# A minibinder against MUS81: side chains at the interface

A leucine on a strand of the target lay at the center of this site, where two helices of an 87-residue minibinder converged on it. The target was the crossover junction endonuclease MUS81 from Clastoptera arizonana, possibly a single domain of it. All structures and binding effects here were model predictions, and experiments might show otherwise.

Target sequence: MIHFRGDEIVKELKSLGILVEIRKLSVGDFTWICRNSSNQELVLPYIIERKRLDDLAKSIKDGRFHEQKFRLKQCGIPNCIYLVENYKEHLSLPLQTLLQAATNTQIIDNFTVKFTAGYKESIIYLSHLSSLFNNIFSPPTSIGWCCQMTFPLYTIFLLLATA

Starting binder: NFEELLEEIELPKFLKKFKSSAERKKYLKDNGLKLIDVYYVYNGALLKYLTGDSKQLDKALKDLKKKYGDKEGEKKFKKIREMMNNN

This is the structural model for those sequences.
């Protein structure tokens, strides 16, 4: 069920022209890599955990909430983004409890917490991040300056967990 | 250029203790290492941790052997892995 939601996001991101690769991730739901023409890869310093509100509620009730955050903090990627996606169906915990957990995640765990109104806004946010990272980490190179370099020097890929 | 990209990517933890790029480069030079080689080994290990796939770590070793020769390449690889593990 959670994997099905991930498949939808991949389709939408690809339709927006974002280069997406599906790989197993031991932590997190999304990260980014740069890849050059020699297939050398570098991980960008951002990782995203996406939590729809019903998933957040389940993780708190199942006792997995803090363990998942601890693993994210220890993975070696310094910028953790906790993407909290609104969900209007039944929630197994009060909304105020979930919002407090998100606030604690930002203040106590030092994550960036991003609220989205739903699936579509989450897609837009991911696409904007991918565009931003392309501008920062793989800017177009002047052909006249680096006539030996292939353009682009690196290709930015969004990695998505499959499991 | 590529070194500029490396400056935008987060430094491996064991290099963060240096206040300047010059100090980091001197430390690496004193150990017979270049920053770019350290980054590829570090990122290969990071990708193995994140994905379970050792392809990039294995490639980092192969690339070092191609660049410096089998013996010296393996020596540099082991040195970088030792530096990573001692942090």
């Amino acid at each position: 069920m959670i994997h099905f939601r991930g498949d939808e996001i991949v389709k939408e991101l690809k339709s927006l022209g974002i280069l997406v690769e599906i790989r197993k991730l031991s932590v997190g739901d999304f990260t980014w890599i740069c890849r050059n023409s020699s297939n050398q890869e570098l991980v960008l310093p951002y990782i995203i955990e996406r939590k729809r509100l019903d998933d957040l509620a389940k993780s708190i009730k199942d006792g997995r909430f803090h363990e998942q955050k601890f693993r994210l903090k220890q993975c070696g990627i310094p910028n953790c983004i906790y993407l909290v996606e609104n969900y209007k169906e039944h929630l197994s915990l009060p909304l105020q409890t979930l919002l407090q957990a998100a606030t604690n995640t930002q203040i106590i765990d030092n994550f960036t917490v991003k609220f989205t109104a739903g699936y579509k806004e989450s897609i837009i946010y991911l696409s904007h991040l991918s565009s931003l990272f392309n501008n920062i980490f793989s800017p177009p190179t002047s052909i006249g300056w680096c006539c030996q370099m292939t353009f682009p020097l690196y290709t930015i890929f969004l990695l998505l967990a499959t499991a | 250029n590529f070194e500029e990209l490396l400056e935008e990517i987060e430094l491996p933890k064991f290099l963060k203790k240096f206040k300047s790029s010059a100090e980091r480069k001197k430390y690496l030079k004193d150990n017979g290492l270049k920053l770019i080689d350290v980054y590829y080994v570090y990122n290969g290990a990071l990708l193995k941790y994140l994905t379970g796939d050792s392809k990039q770590l294995d490639k980092a070793l192969k690339d070092l052997k191609k660049k410096y020769g089998d013996k010296e390449g393996e020596k540099k690889f082991k040195k970088i892995r030792e530096m990573m593990n001692n942090n």

That leucine, the target's Leu42, was initially covered by the binder's Phe2, Ile9, Tyr40 and Asn43. Binder helix 1 also rested on the target's Phe137, helix 3 ran past Val43 to the Ser26 loop, and helix 4 made hydrogen bonds around Asn39 to Glu41. Each mutant carried replacements in the binder and was compared with the running best, from which it was made.

## Helix 1 and the target's Phe137

Replacing glutamate 8 with serine left predicted binding essentially unchanged. Glu8 had packed against the target's Phe137, whereas the short serine only grazed the target's Pro45. The glutamate's contact apparently contributed little, and the starting design remained the running best.

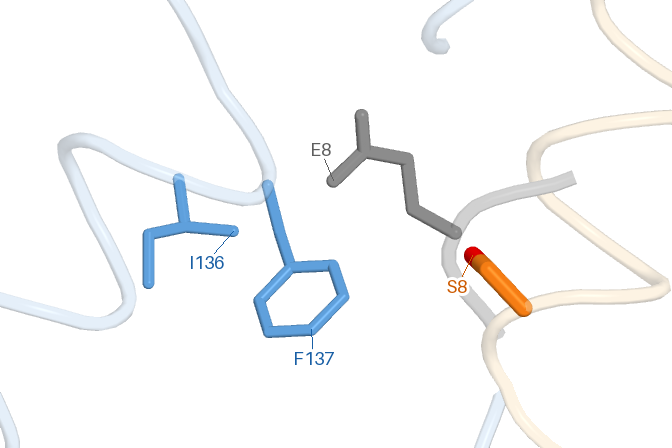
Glutamate 8 to serine near the target's Ile136 and Phe137, with the old side chain gray, the new one orange and target residues blue. Here and below, any dashes link polar atoms that lie close in one sampled model; the text follows the consensus of the predictions, so the two can differ.

Leucine 5 to methionine also ranked about level and was not kept. Leu5 had lain against the same Phe137 ring, which the more flexible methionine hardly reached. The binder's Asn43 gained a hydrogen bond to the target's Glu41 backbone while its Asp63 lost one to the target's Gln40, changes that may have balanced out.

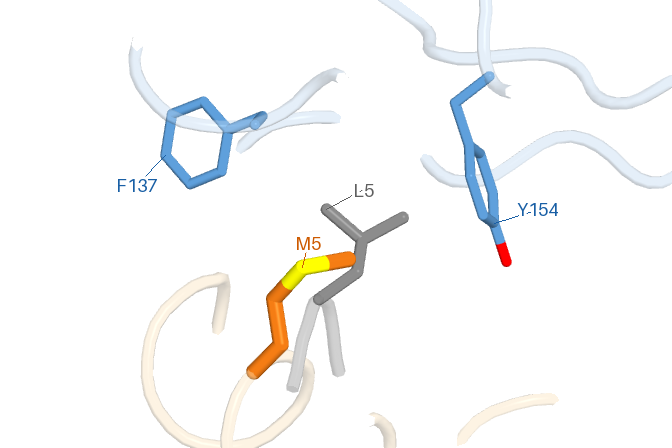
Leucine 5 to methionine, with the target's Phe137 and Tyr154.

## Helix 3, from the Ser26 loop to the central strand

A mutant combining leucine 50 to glutamine with lysine 59 to histidine was predicted to bind worse. Leu50 had made a main-chain hydrogen bond with the target's Ser26 and packed against its Ile77. Lys59, on helix 4, had bonded to the target's Ser38 backbone and lain along Asn39 and Gln40. No reliable binding arrangement emerged. A polar amide may have suited the nonpolar spot poorly, or histidine may have lacked lysine's reach.

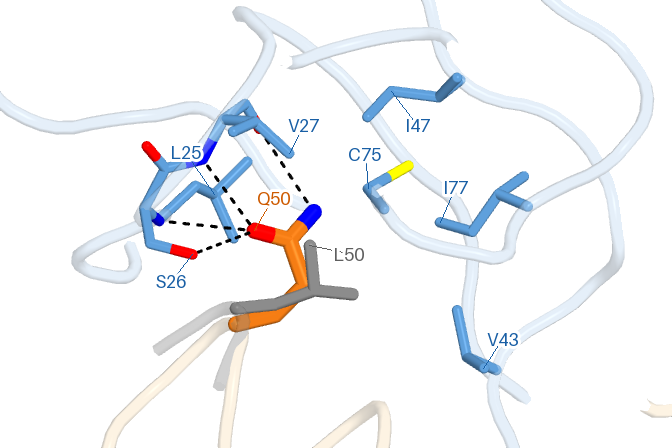
Leucine 50 to glutamine, with the target's Ser26, Val27, Val43 and Ile77.

Tyrosine 40 to aspartate together with leucine 50 to tryptophan gave far lower predicted affinity. Tyr40 had hydrogen-bonded to the target's Gln40 and packed on both it and Leu42. This mutant could not be placed with confidence either. Aspartate could have put a charge beside the target's Leu42, and tryptophan could have crowded its Ser26 loop, but the effects were not separable.

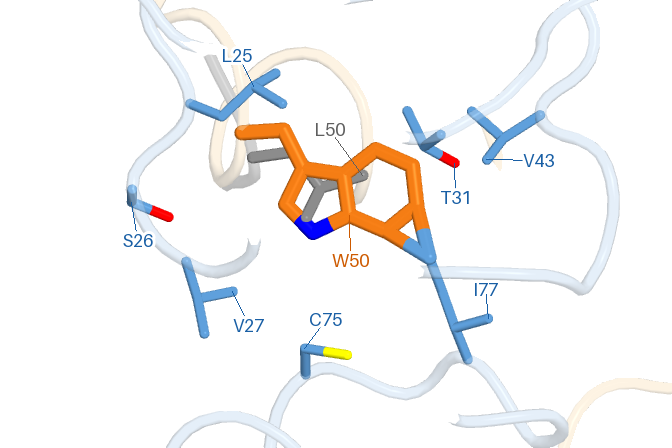
Leucine 50 to tryptophan, with the target's Leu25, Ser26, Val27 and Ile77.

With leucine 50 to valine alone, predicted binding stayed about the same. Valine lost the packing on the target's Ile77 but preserved main-chain hydrogen bonding to Ser26, while contacts elsewhere shifted in both directions. A smaller branched hydrophobe thus seemed sufficient, though the running best retained leucine.

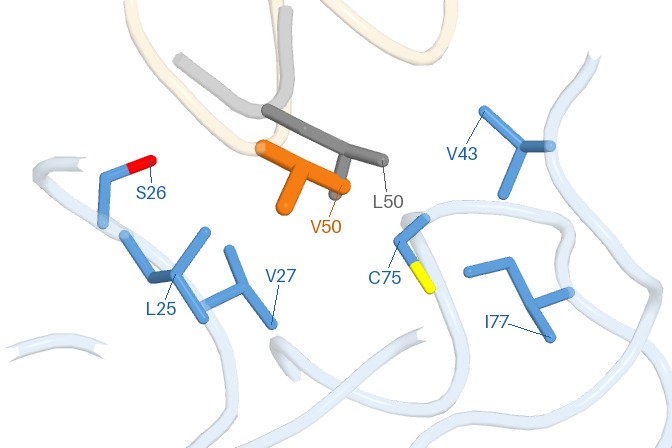
Leucine 50 to valine, with the target's Ser26, Val43 and Ile77.

The pairing of glutamate 8 to leucine and asparagine 43 to tyrosine ranked far lower. The binder's Asn43 had packed on the target's Leu42 and hydrogen-bonded to its Val43 backbone, a role suited to a compact amide. The new complex was too uncertain for contacts to be read. Since position 8 had tolerated serine, the bulky tyrosine was the likelier cause, although it was not tested alone.

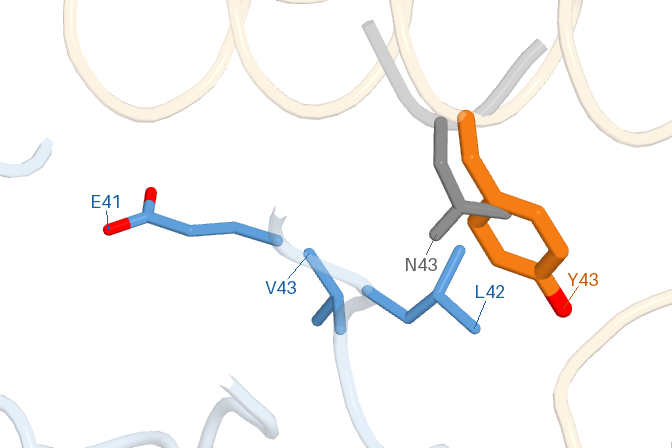
Asparagine 43 to tyrosine, with the target's Glu41, Leu42 and Val43.

Glycine 44 to lysine greatly improved predicted binding, and this mutant became the running best. Glycine had made no steady contact, whereas the lysine hydrogen-bonded to the backbone of the target's Glu41. The binder's Ile9 and Leu46 also gained packing on the target's Pro45 and Gly76, respectively, while its Tyr40 stopped packing on the target's Gln40. Lysine probably helped by reaching a main-chain carbonyl on the strand, and perhaps by steadying helix 3, since glycine favors helices poorly.

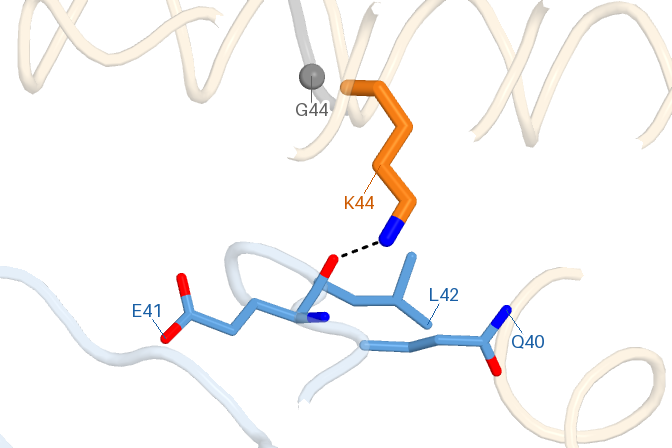
Glycine 44 to lysine, with the target's Gln40, Glu41 and Leu42.

Predicted affinity fell steeply for leucine 50 to glycine, and no dependable placement was found. Glycine could in principle still make the main-chain bond to the target's Ser26. Given that valine had been tolerated, the loss suggested that some nonpolar bulk was needed to fill the space or hold the helix in position.

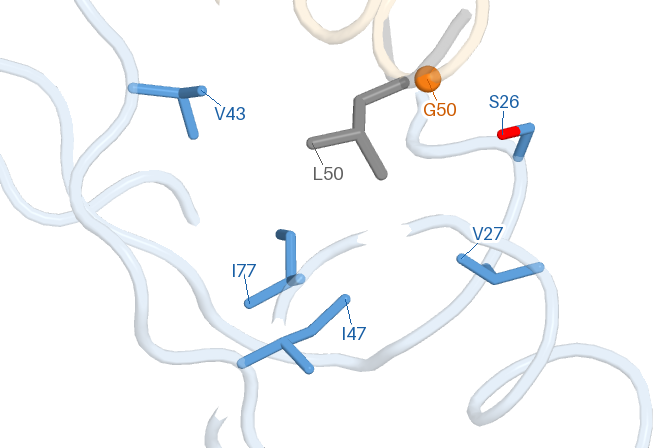
Leucine 50 to glycine, laid onto the earlier design's pose, with the target's Ser26, Val43 and Ile77.

Asparagine 1 to glutamine plus tyrosine 49 to isoleucine made no appreciable difference to predicted binding, and neither was retained. The previously unengaged first residue now just brushed the target's Leu153 and Tyr154. Ile49 gave up the tyrosine's packing on the target's Cys75 but kept its backbone hydrogen bond to Ser26, so the ring appeared dispensable.

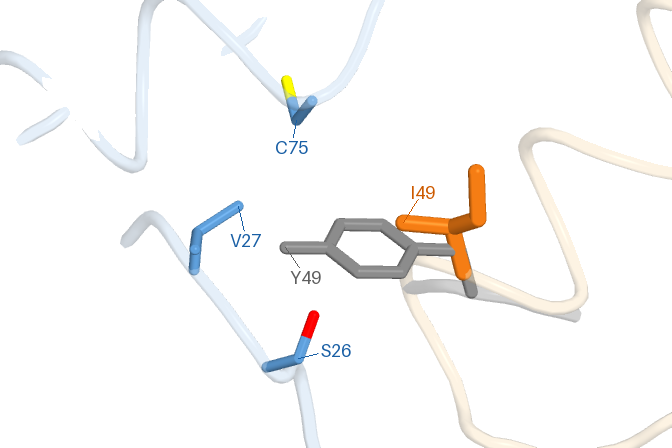
Tyrosine 49 to isoleucine, with the target's Ser26, Val27 and Cys75.

## Helix 1 and the loop before helix 3

The mutant with glutamate 8 to lysine and lysine 34 to aspartate was predicted to bind better, and both replacements were carried forward. Lys8 still packed on the target's Phe137 and added a hydrogen bond to its Ile136 backbone. Nearby, the binder's Ile9 gained the target's Leu44 and Phe137, and its Leu11 gained Pro45, although its Glu10 left Pro78. Loop position 34 had no steady target contact in either form. Lysine's long nonpolar stem and terminal amine offered a plausible explanation, but an indirect contribution from Asp34 could not be excluded.

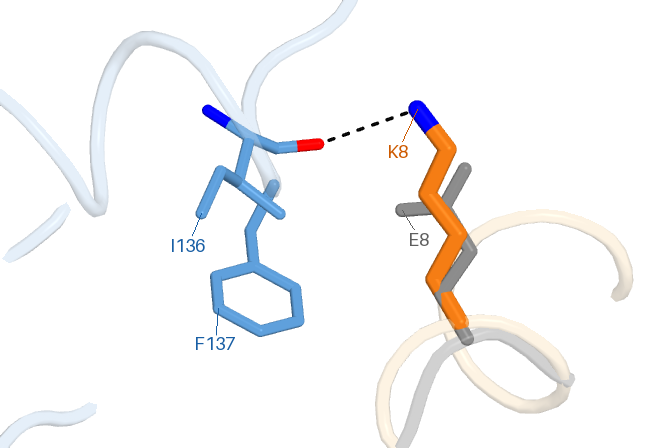
Glutamate 8 to lysine, with the target's Ile136 and Phe137.

## The beginning of helix 3

Predicted binding was reduced when tyrosine 40 to phenylalanine was combined with lysine 55 to serine. In the running best, Tyr40 no longer touched the target steadily, and position 55, on helix 4, made no steady contact before or after. Phe40 packed on the target's Leu42, but the binder loop carrying Leu11, Lys13 and Lys16 lost its packing on the target's Pro45 and Pro78.

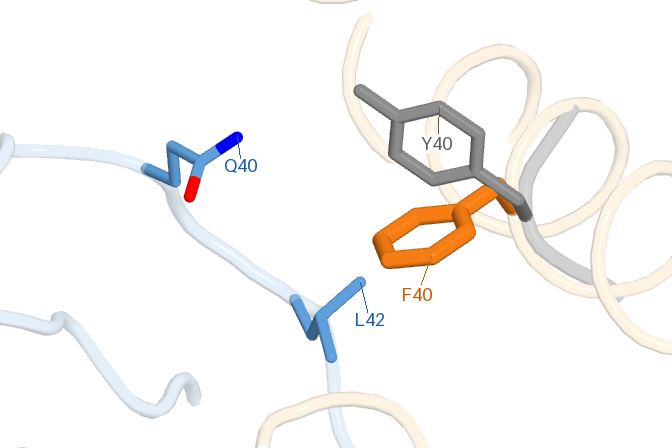
Tyrosine 40 to phenylalanine, with the target's Gln40 and Leu42.

Isoleucine 36 to tryptophan alongside tyrosine 40 to phenylalanine ranked far below the running best. Neither residue at position 36 engaged the target, and Phe40 again lay on the target's Leu42. The binder's first residues gained contacts, while its Ile9 lost the target's Leu44 and Phe137 and its Leu11 lost Pro45. The large tryptophan may have disturbed the binder's own packing and shifted helix 1.

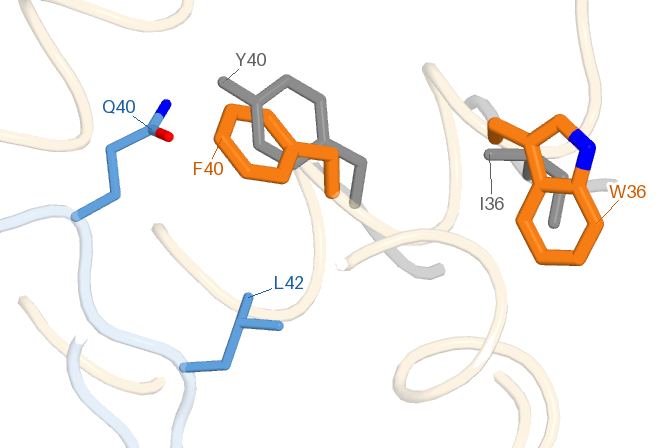
Tyrosine 40 to phenylalanine and isoleucine 36 to tryptophan, with the target's Gln40 and Leu42.

On its own, tyrosine 40 to phenylalanine was also expected to hurt binding. The ring only skimmed the target's Leu42. The binder's Leu5 and Lys13 lost packing on the target's Cys34 and Pro78, respectively, though other contacts formed. Removing the hydroxyl therefore carried a cost by itself, which the direct contacts did not explain. It could have accounted for the decline seen with Ser55, but probably only part of the larger one with Trp36.

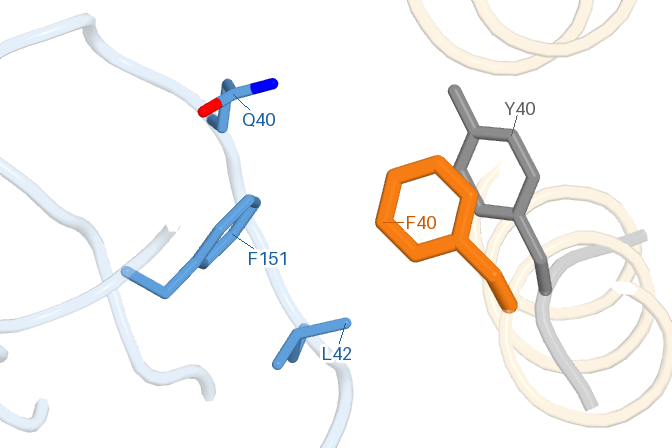
Tyrosine 40 to phenylalanine, with the target's Gln40, Leu42 and Phe151.

Leucine 35 to histidine had no clear effect on predicted affinity and was not adopted. Neither side chain contacted the target steadily, consistent with a position outside the interface. A new hydrogen bond from the binder's Tyr42 to the target's Gly76 backbone brought no evident benefit.

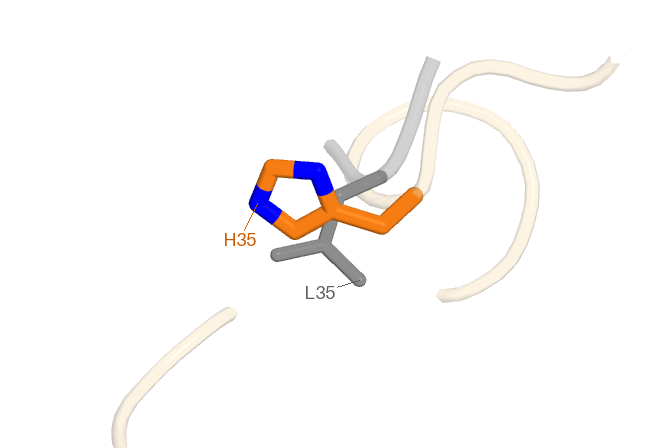
Leucine 35 to histidine, with no target residue close enough to be drawn.

## The strand around the target's Glu41

Returning lysine 44 to glycine while changing glutamine 56 to arginine sharply reduced predicted binding. Position 44 lost its bond to the target's Glu41 backbone. Gln56 had bonded to the backbones of the target's Asn39 and Glu41. Arginine kept the former bond and formed a salt bridge with Glu41, but brought its positive charge close to the target's Arg23 and Arg35. Helix 1 also lost packing on the target's Leu42 and Pro45. The earlier gain from Lys44 made its removal a likely cause, with charge repulsion possibly adding to the loss.

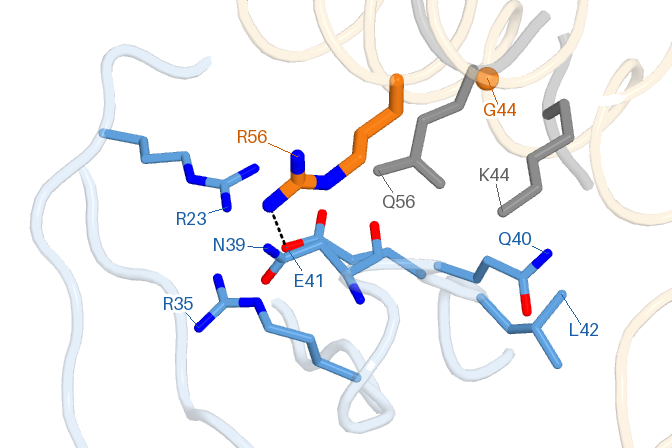
Glutamine 56 to arginine and lysine 44 to glycine, with the target's Arg23, Arg35, Asn39 and Glu41.

## The interface as a whole

The best design carried glycine 44 to lysine, glutamate 8 to lysine and lysine 34 to aspartate. It ranked far higher than the start, and its interface was predicted with confidence.

Final binder: NFEELLEKIELPKFLKKFKSSAERKKYLKDNGLDLIDVYYVYNKALLKYLTGDSKQLDKALKDLKKKYGDKEGEKKFKKIREMMNNN

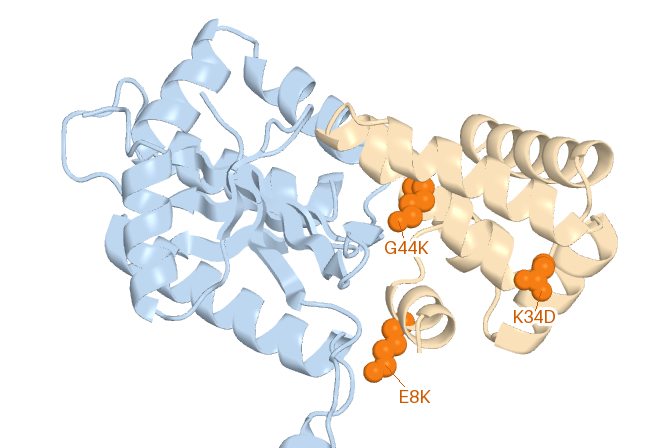
The final complex, with the target pale blue, the binder pale orange and side chains that differ from the start as orange spheres.

The predictions favored nonpolar cover over the target's Leu42, Pro45 and Phe137, supplied by the binder's Phe2, Leu5, Leu6, Ile9 and Leu11, with its Leu46 against the target's Val43 and Ile77. Around this, they favored polar side chains that reached the target's backbone. Binder Lys44, bonding to Glu41, had the clearest support. Asn43 bonding to Val43, Gln56 to Asn39 and Glu41, and Lys8 to Ile136 fitted the same pattern, though their roles were not isolated.

At the target's Ser26 loop, the models favored main-chain bonds from binder positions 49 and 50, with a branched hydrophobe such as leucine or valine at 50. They preferred tyrosine to phenylalanine at binder position 40 and disfavored glycine at 44 and 50. On the weaker evidence of paired replacements, they also argued against glutamine or tryptophan at 50, bulky aromatics at 36 and 43, aspartate at 40, histidine at 59, and arginine at 56 beside the target's own arginines.